Varying a nanobody against ferredoxin

Our target is ferredoxin: MPKYVIEQVRDECIGCGVCAGLCPDNWEMAEDGKSNLLNAELDDLGCNMEAAQSCPVNCIHIYEVTDGERKQLI

Our starting binder is this nanobody, numbered sequentially along its chain: EVQLVESGGGLVQPGRSLTLSCAASGFISSIHVIGWYRQAPGKQRELVAAIVRSRIAYADSVKGRFTISRDNAKNSIYLQMNSLRPEDTALYYCAAFVRDLGRVDDYWGQGTQVTVSS

Folding the sequences together gives this model.
Amino acid sequence: MPKYVIEQVRDECIGCGVCAGLCPDNWEMAEDGKSNLLNAELDDLGCNMEAAQSCPVNCIHIYEVTDGERKQLI
Amino acid sequence: EVQLVESGGGLVQPGRSLTLSCAASGFISSIHVIGWYRQAPGKQRELVAAIVRSRIAYADSVKGRFTISRDNAKNSIYLQMNSLRPEDTALYYCAAFVRDLGRVDDYWGQGTQVTVSS
């Protein structure tokens, strides 16, 4: 089981580019002007917490998974 | 409503420095994110640097060379660009993201051209 799960509420994305600029390993800008999440299940968050914290609309959510239960981190 | 006016662009040789300025006016107390974006010909606009409340974020390509700063007394932000490279050539925009009554609106300046060429 992954240690972390990331969920993007893509409908809320305004295309500011902050997540893709700060975390290009896991976020890229799509042709519709919104960002794409590349890998939603991770053992190491890397730059993803910074991407989530910097999103002006808070459309990126991160959960920590312990023993099959999810705890929302952001 | 927020108005943003950029200045400081120009033509410079590689390795040189420029400072960009952005003056903000209007309902600036509502700004949640303010920063710099750039767009080179034929490329998508990309983030350069932003201030998110007290947090500062940089694109990887400029980290260590560019510094964003804020002067609250002048309602202005700045981008100090050192060690400029030809690939930094772009139209640089100041942008602000304002939270108002449960929505986020974005405001953009007209842009200032930076050209880095030998």
């Amino acid at each position: 089981m992954p240690k972390y799960v990331i969920e993007q509420v893509r409908d809320e994305c305004i295309g500011c580019g902050v997540c893709a600029g700060l975390c290009p390993d896991n976020w890229e800008m799509a042709e519709d002007g919104k960002s794409n999440l590349l890998n939603a299940e991770l053992d190491d968050l890397g730059c993803n917490m910074e991407a989530a914290q910097s999103c002006p609309v808070n459309c990126i959510h991160i959960y920590e998974v312990t023993d099959g239960e999810r705890k929302q981190l952001i | 409503e927020v108005q943003l006016v950029e200045s400081g662009g120009g033509l410079v040789q590689p390795g040189r420095s420029l400072t960009l300025s952005c003056a903000a006016s209007g309902f600036i107390s509502s700004i949640h994110v303010i920063g710099w974006y750039r767009q080179a010909p034929g490329k998508q606009r990309e983030l350069v640097a932003a201030i998110v409340r007290s947090r500062i974020a940089y694109a990887d390509s400029v980290k260590g060379r560019f510094t964003i700063s804020r002067d609250n007394a002048k309602n202005s932000i700045y981008l100090q660009m050192n060690s400029l490279r030809p690939e930094d050539t772009a139209l640089y925009y100041c942008a602000a993201f304002v939270r108002d009554l449960g929505r986020v609106d974005d405001y953009w300046g007209q842009g200032t051209q930076v050209t880095v060429s030998s």

Every structure and every change in binding you meet here is computed, not measured.

We begin with A57→Y in the binder's CDR2 loop, and the binder is now predicted to bind much less readily. The alanine rests against target L22, but with tyrosine the complex has no reliable pose. Perhaps there is no room for a ring here. We keep alanine.

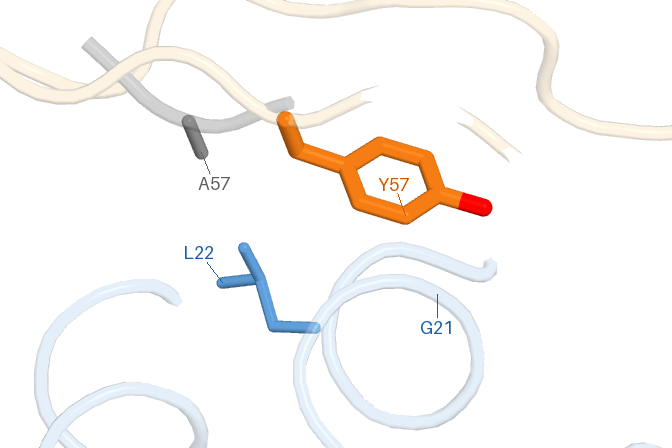
A57→Y beside target G21 and L22, with the old side chain gray, the new one orange and the target's residues blue. Only one of the repeated predictions is pictured each time, with dashes for its possible hydrogen bonds; the discussion ignores those that don't recur across predictions.

The next step is A57→I, and predicted binding holds. Isoleucine keeps target L22 and reaches V18, while binder D60 gains a backbone hydrogen bond with target G21. Against that, binder R55 stops leaning on target Q53. With no clear gain, the start remains the running best.

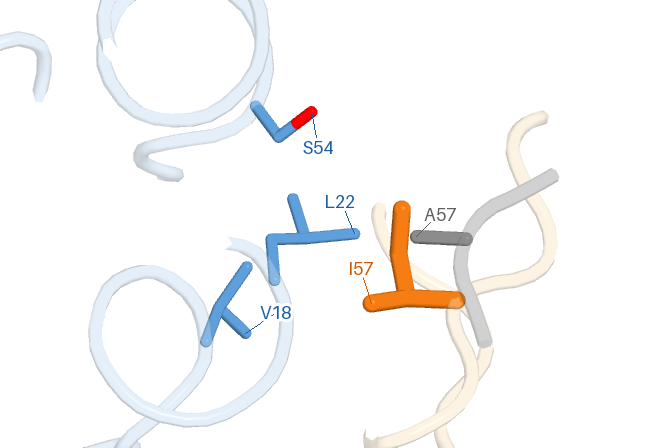
A57→I among target V18, L22 and S54.

Together, F97→N and V104→T in CDR3 are expected to leave the binder binding far less tightly. F97 covers target I14 and C16, and V104 meets target I14 and V57. The variant cannot be placed with confidence. Polar side chains probably suit this greasy patch poorly, though we cannot separate the two mutations. Both are dropped.

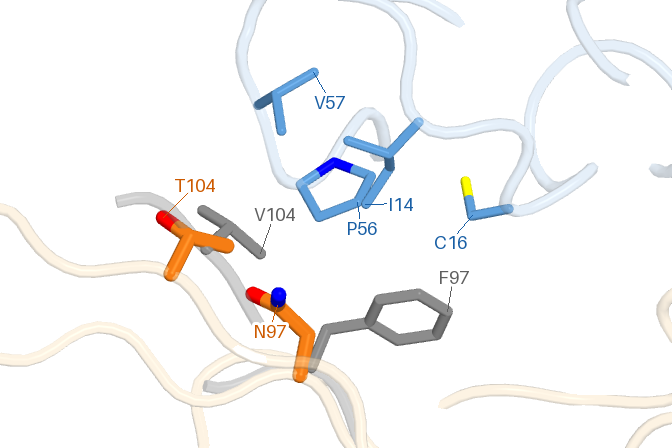
F97→N and V104→T laid onto the earlier pose, with target I14, C16, P56 and V57.

Make R55→K in CDR2, and the binder is predicted to bind about as before. Arginine lies along target E50 and Q53 and hydrogen-bonds to Q53, whereas lysine only grazes E50. Those contacts seem to count for little. Arginine stays.

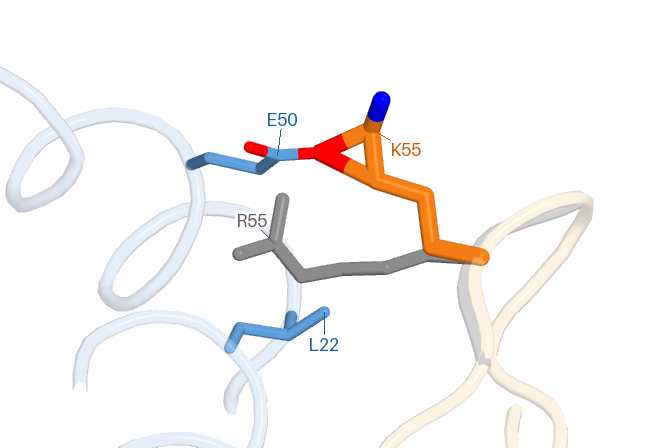
R55→K near target L22 and E50, with the old binder laid onto the new pose.

With V33→I in CDR1, computed binding improves. Valine touches target P56; isoleucine, one carbon larger, also reaches C16 and V18, plausibly filling a hydrophobic gap. Elsewhere, binder H32 and R99 gain hydrogen bonds to the target backbone at S54 and C55, respectively. We carry I33 forward in the running best.

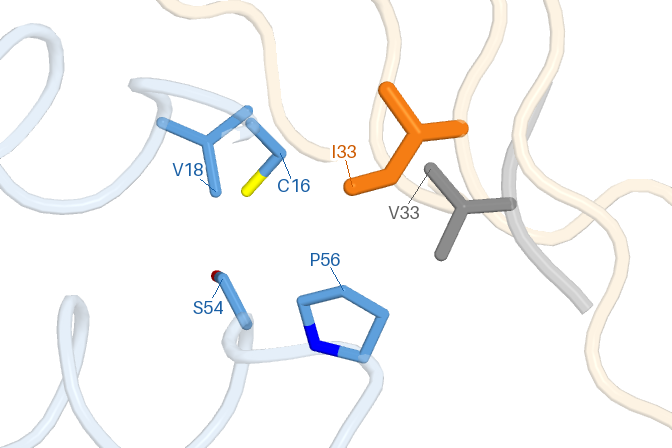
V33→I among target C16, V18, S54 and P56.

V104→F probably leaves the binder holding less tightly, by the prediction. In the running best, this valine sits against target P56 and V57. Phenylalanine meets I14 and V57 instead, and the pose moves, taking binder H32 off target S54 and P56. The bulkier ring may force a poorer seating, and we keep valine.

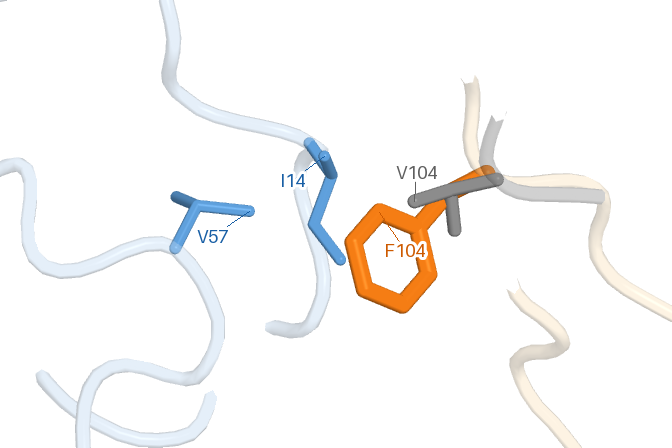
V104→F near target I14 and V57, with the old binder laid onto the new pose.

Now we pair I56→T with R99→Q, and the modelled binder binds far less readily. I56 only brushes target L22, but R99 lies against target P56 and hydrogen-bonds to the backbone of C55 and P56. Neither replacement keeps a lasting contact, and the binder shifts. The arginine has more to lose, although this step does not isolate it. We take neither mutation.

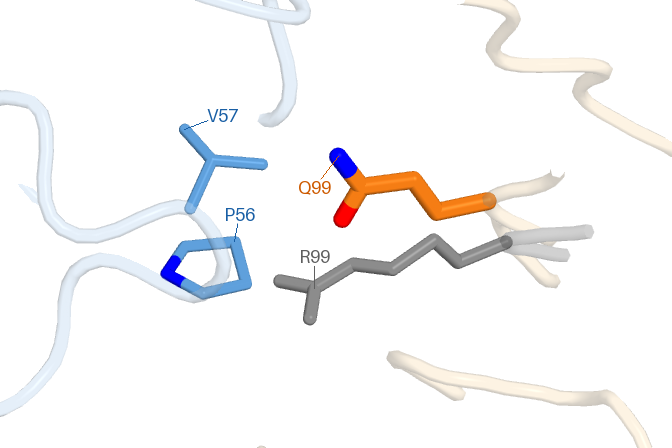
R99→Q near target P56 and V57, with the old binder laid onto the new pose.

Predicted binding with Y58→W in CDR2 improves. Tyrosine hardly reaches target G21, while tryptophan forms a backbone-to-backbone hydrogen bond with it, and binder A57 gains contact with target V18. Since the bond uses main-chain atoms, the larger ring may help indirectly, by settling this stretch against the target's helix. W58 joins the running best.

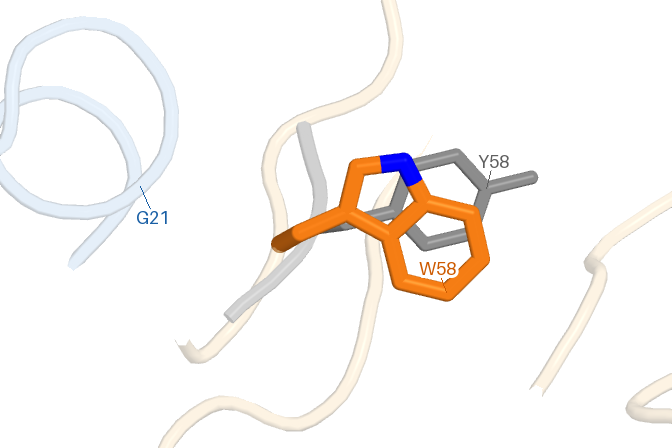
Y58→W beside target G21.

Back in CDR1, H32→Q is expected to loosen the binder's grip. Histidine hydrogen-bonds to the backbone of target S54 and rests on P56. Glutamine can form hydrogen bonds too, yet it finds no stable partner, which suggests that a flat ring against the proline matters. We keep histidine.

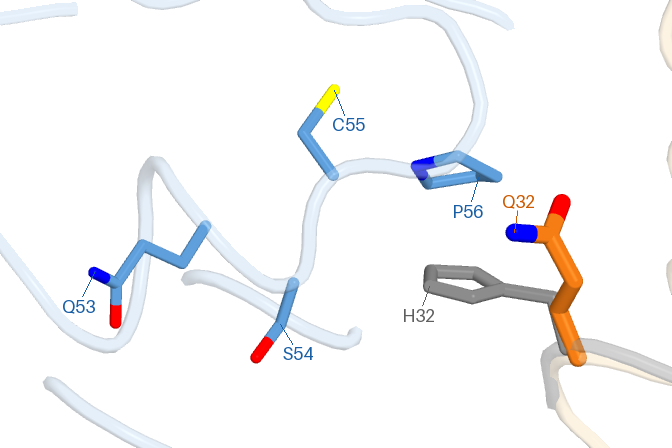
H32→Q beside target Q53, S54, C55 and P56.

We try A57→I again, on the present running best, and the binder is now predicted to bind much less readily. Here alanine nestles against target V18, G21 and L22. Isoleucine loses G21, and binder W58, H32 and Q44 lose their hydrogen bonds to the target backbone. Remember that this same mutation makes little difference in the starting design. With I33 and W58 present, the fit apparently leaves less room.

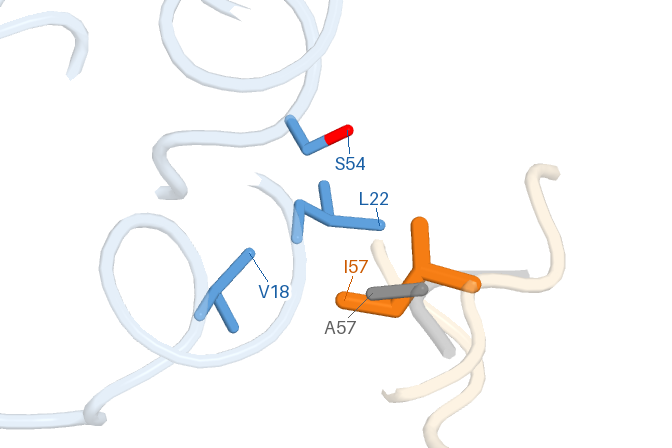
A57→I near target V18, L22 and S54, with the old binder laid onto the new pose.

With V52→A in CDR2, modelled binding worsens. Valine presses against target L22 and S54, while alanine only skims V18 and S54, and the bond between binder W58 and target G21 disappears. Trimming the side chain likely leaves a gap, so valine stays.

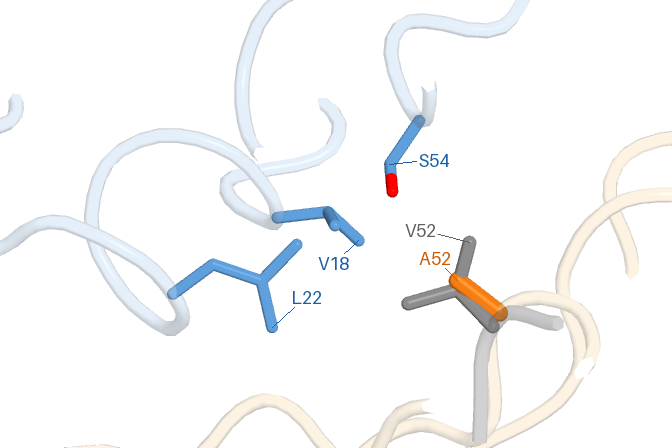
V52→A among target V18, L22 and S54.

R55→G is expected to leave the binder binding about as tightly. Arginine now makes a salt bridge with target E50, and glycine has no persistent contact at all. Meanwhile, binder Q44 moves its hydrogen bond from the backbone of target A30 to E31. As the lysine step also suggests, this arginine seems dispensable. The running best is unchanged.

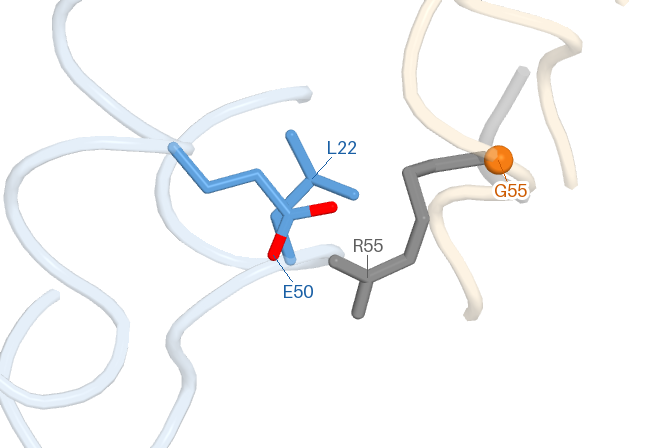
R55→G near target L22 and E50.

Introduce H32→F and D106→E together, and the binder is predicted to bind more readily. Phenylalanine gives up histidine's hydrogen bond but lies against target S54 and P56, which fits the idea that a ring suits this spot. In CDR3, the longer glutamate just reaches target I14, where aspartate has no regular contact. We cannot credit either alone, and both enter the running best.

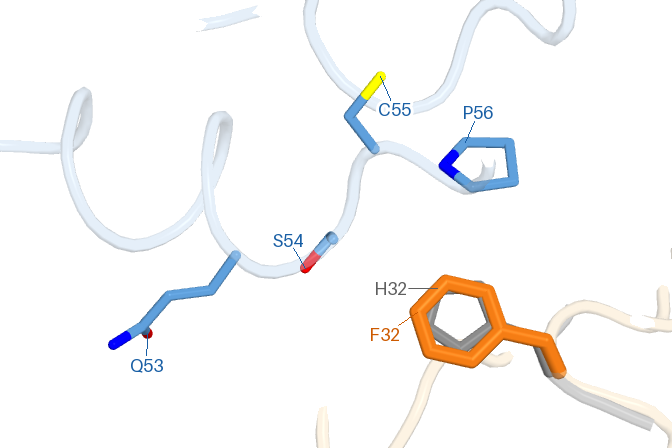
H32→F beside target Q53, S54, C55 and P56.

Computed binding with A57→Y and F97→Y worsens sharply. Y97 covers target I14 and C16 just as phenylalanine does. Y57, however, keeps only target L22, losing V18 and G21, and binder W58 loses its backbone bond. Given how A57→Y fares alone in the starting design, crowding at 57 is the likelier cause. We discard both.

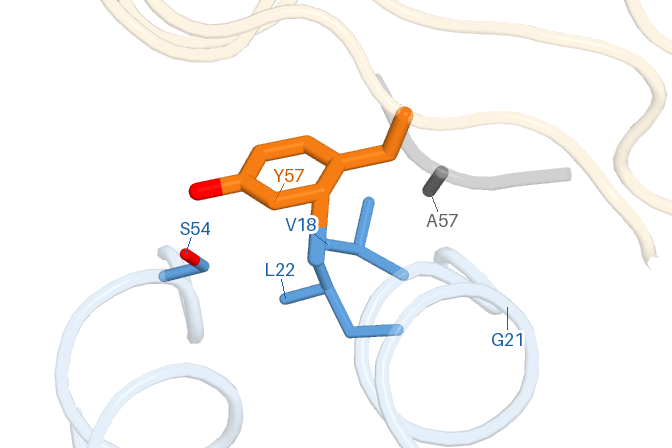
A57→Y among target V18, G21, L22 and S54.

E106→Y is predicted to leave the binder binding far less tightly. Both side chains make only glancing contact with target I14, and binder Q44 loses its hydrogen bond to target A30. The contacts do not explain so large a drop. Glutamate stays.

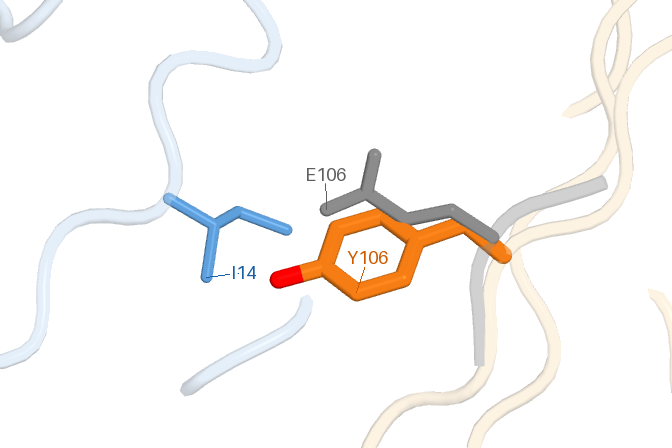
E106→Y beside target I14.

Put in I33→R, and the modelled binder binds much less readily. Isoleucine sits against target V18 and P56, whereas arginine yields no trustworthy pose. Burying a long, charged side chain among nonpolar ones is presumably costly. We keep isoleucine.

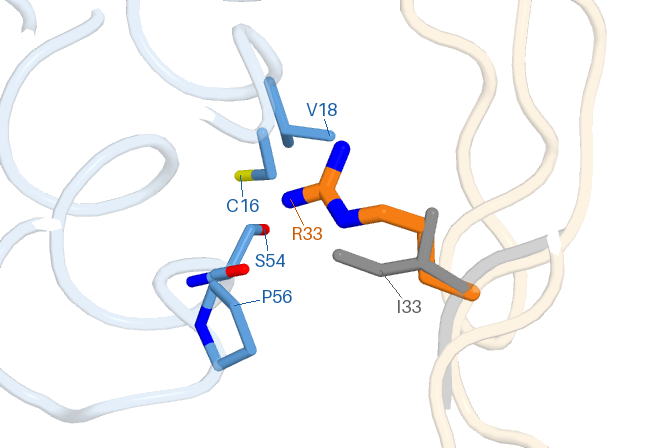
I33→R laid onto the earlier pose, with target C16, V18, S54 and P56.

With F97→Y and R99→T, predicted binding holds. Tyrosine again covers target I14 and C16. Threonine loses arginine's hydrogen bond to the backbone of target C55 but stays against P56, which glutamine in the earlier pair does not. Touching the proline may therefore matter more than the bond, though the two mutations could offset each other. Neither is carried forward.

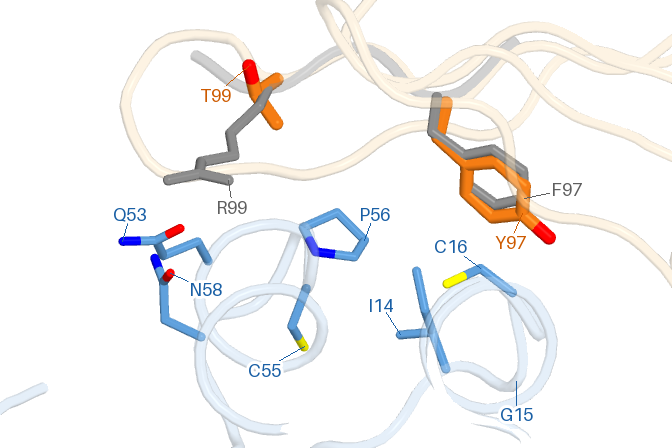
F97→Y and R99→T with target residues including I14, C16, C55 and P56.

So the best design overall carries H32→F, V33→I, Y58→W and D106→E, and it is predicted to bind far better than the start, with a confidently modelled interface. Here is its sequence: EVQLVESGGGLVQPGRSLTLSCAASGFISSIFIIGWYRQAPGKQRELVAAIVRSRIAWADSVKGRFTISRDNAKNSIYLQMNSLRPEDTALYYCAAFVRDLGRVDEYWGQGTQVTVSS

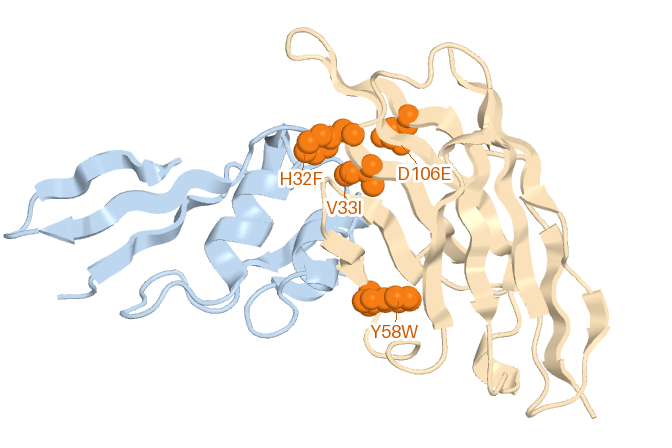
The whole final complex, with the target pale blue, the binder pale orange and the side chains that differ from the start as orange spheres.

What, then, does ferredoxin want from a binder? The predictions favor well-fitted, mostly nonpolar side chains. Around target P56, that means a ring at binder position 32, isoleucine at 33, valine at 104 and a residue at 99 that keeps touching the proline. Over target I14 and C16, it means an aromatic at binder 97, with framework Y37, which we never vary, also meeting C16. Along the target helix bearing V18, G21 and L22, it means valine at binder 52, a small alanine at 57 and tryptophan at 58, whose backbone bonds to G21. The salt bridge from binder R55 appears optional.

The predictions warn against bulk at binder 57 or 104, arginine at 33, glutamine at 32, a shorter side chain at 52, tyrosine at 106, and making 97 and 104 polar together. They favor filling the hydrophobic gaps while leaving the binder close enough to hydrogen-bond with the target's backbone.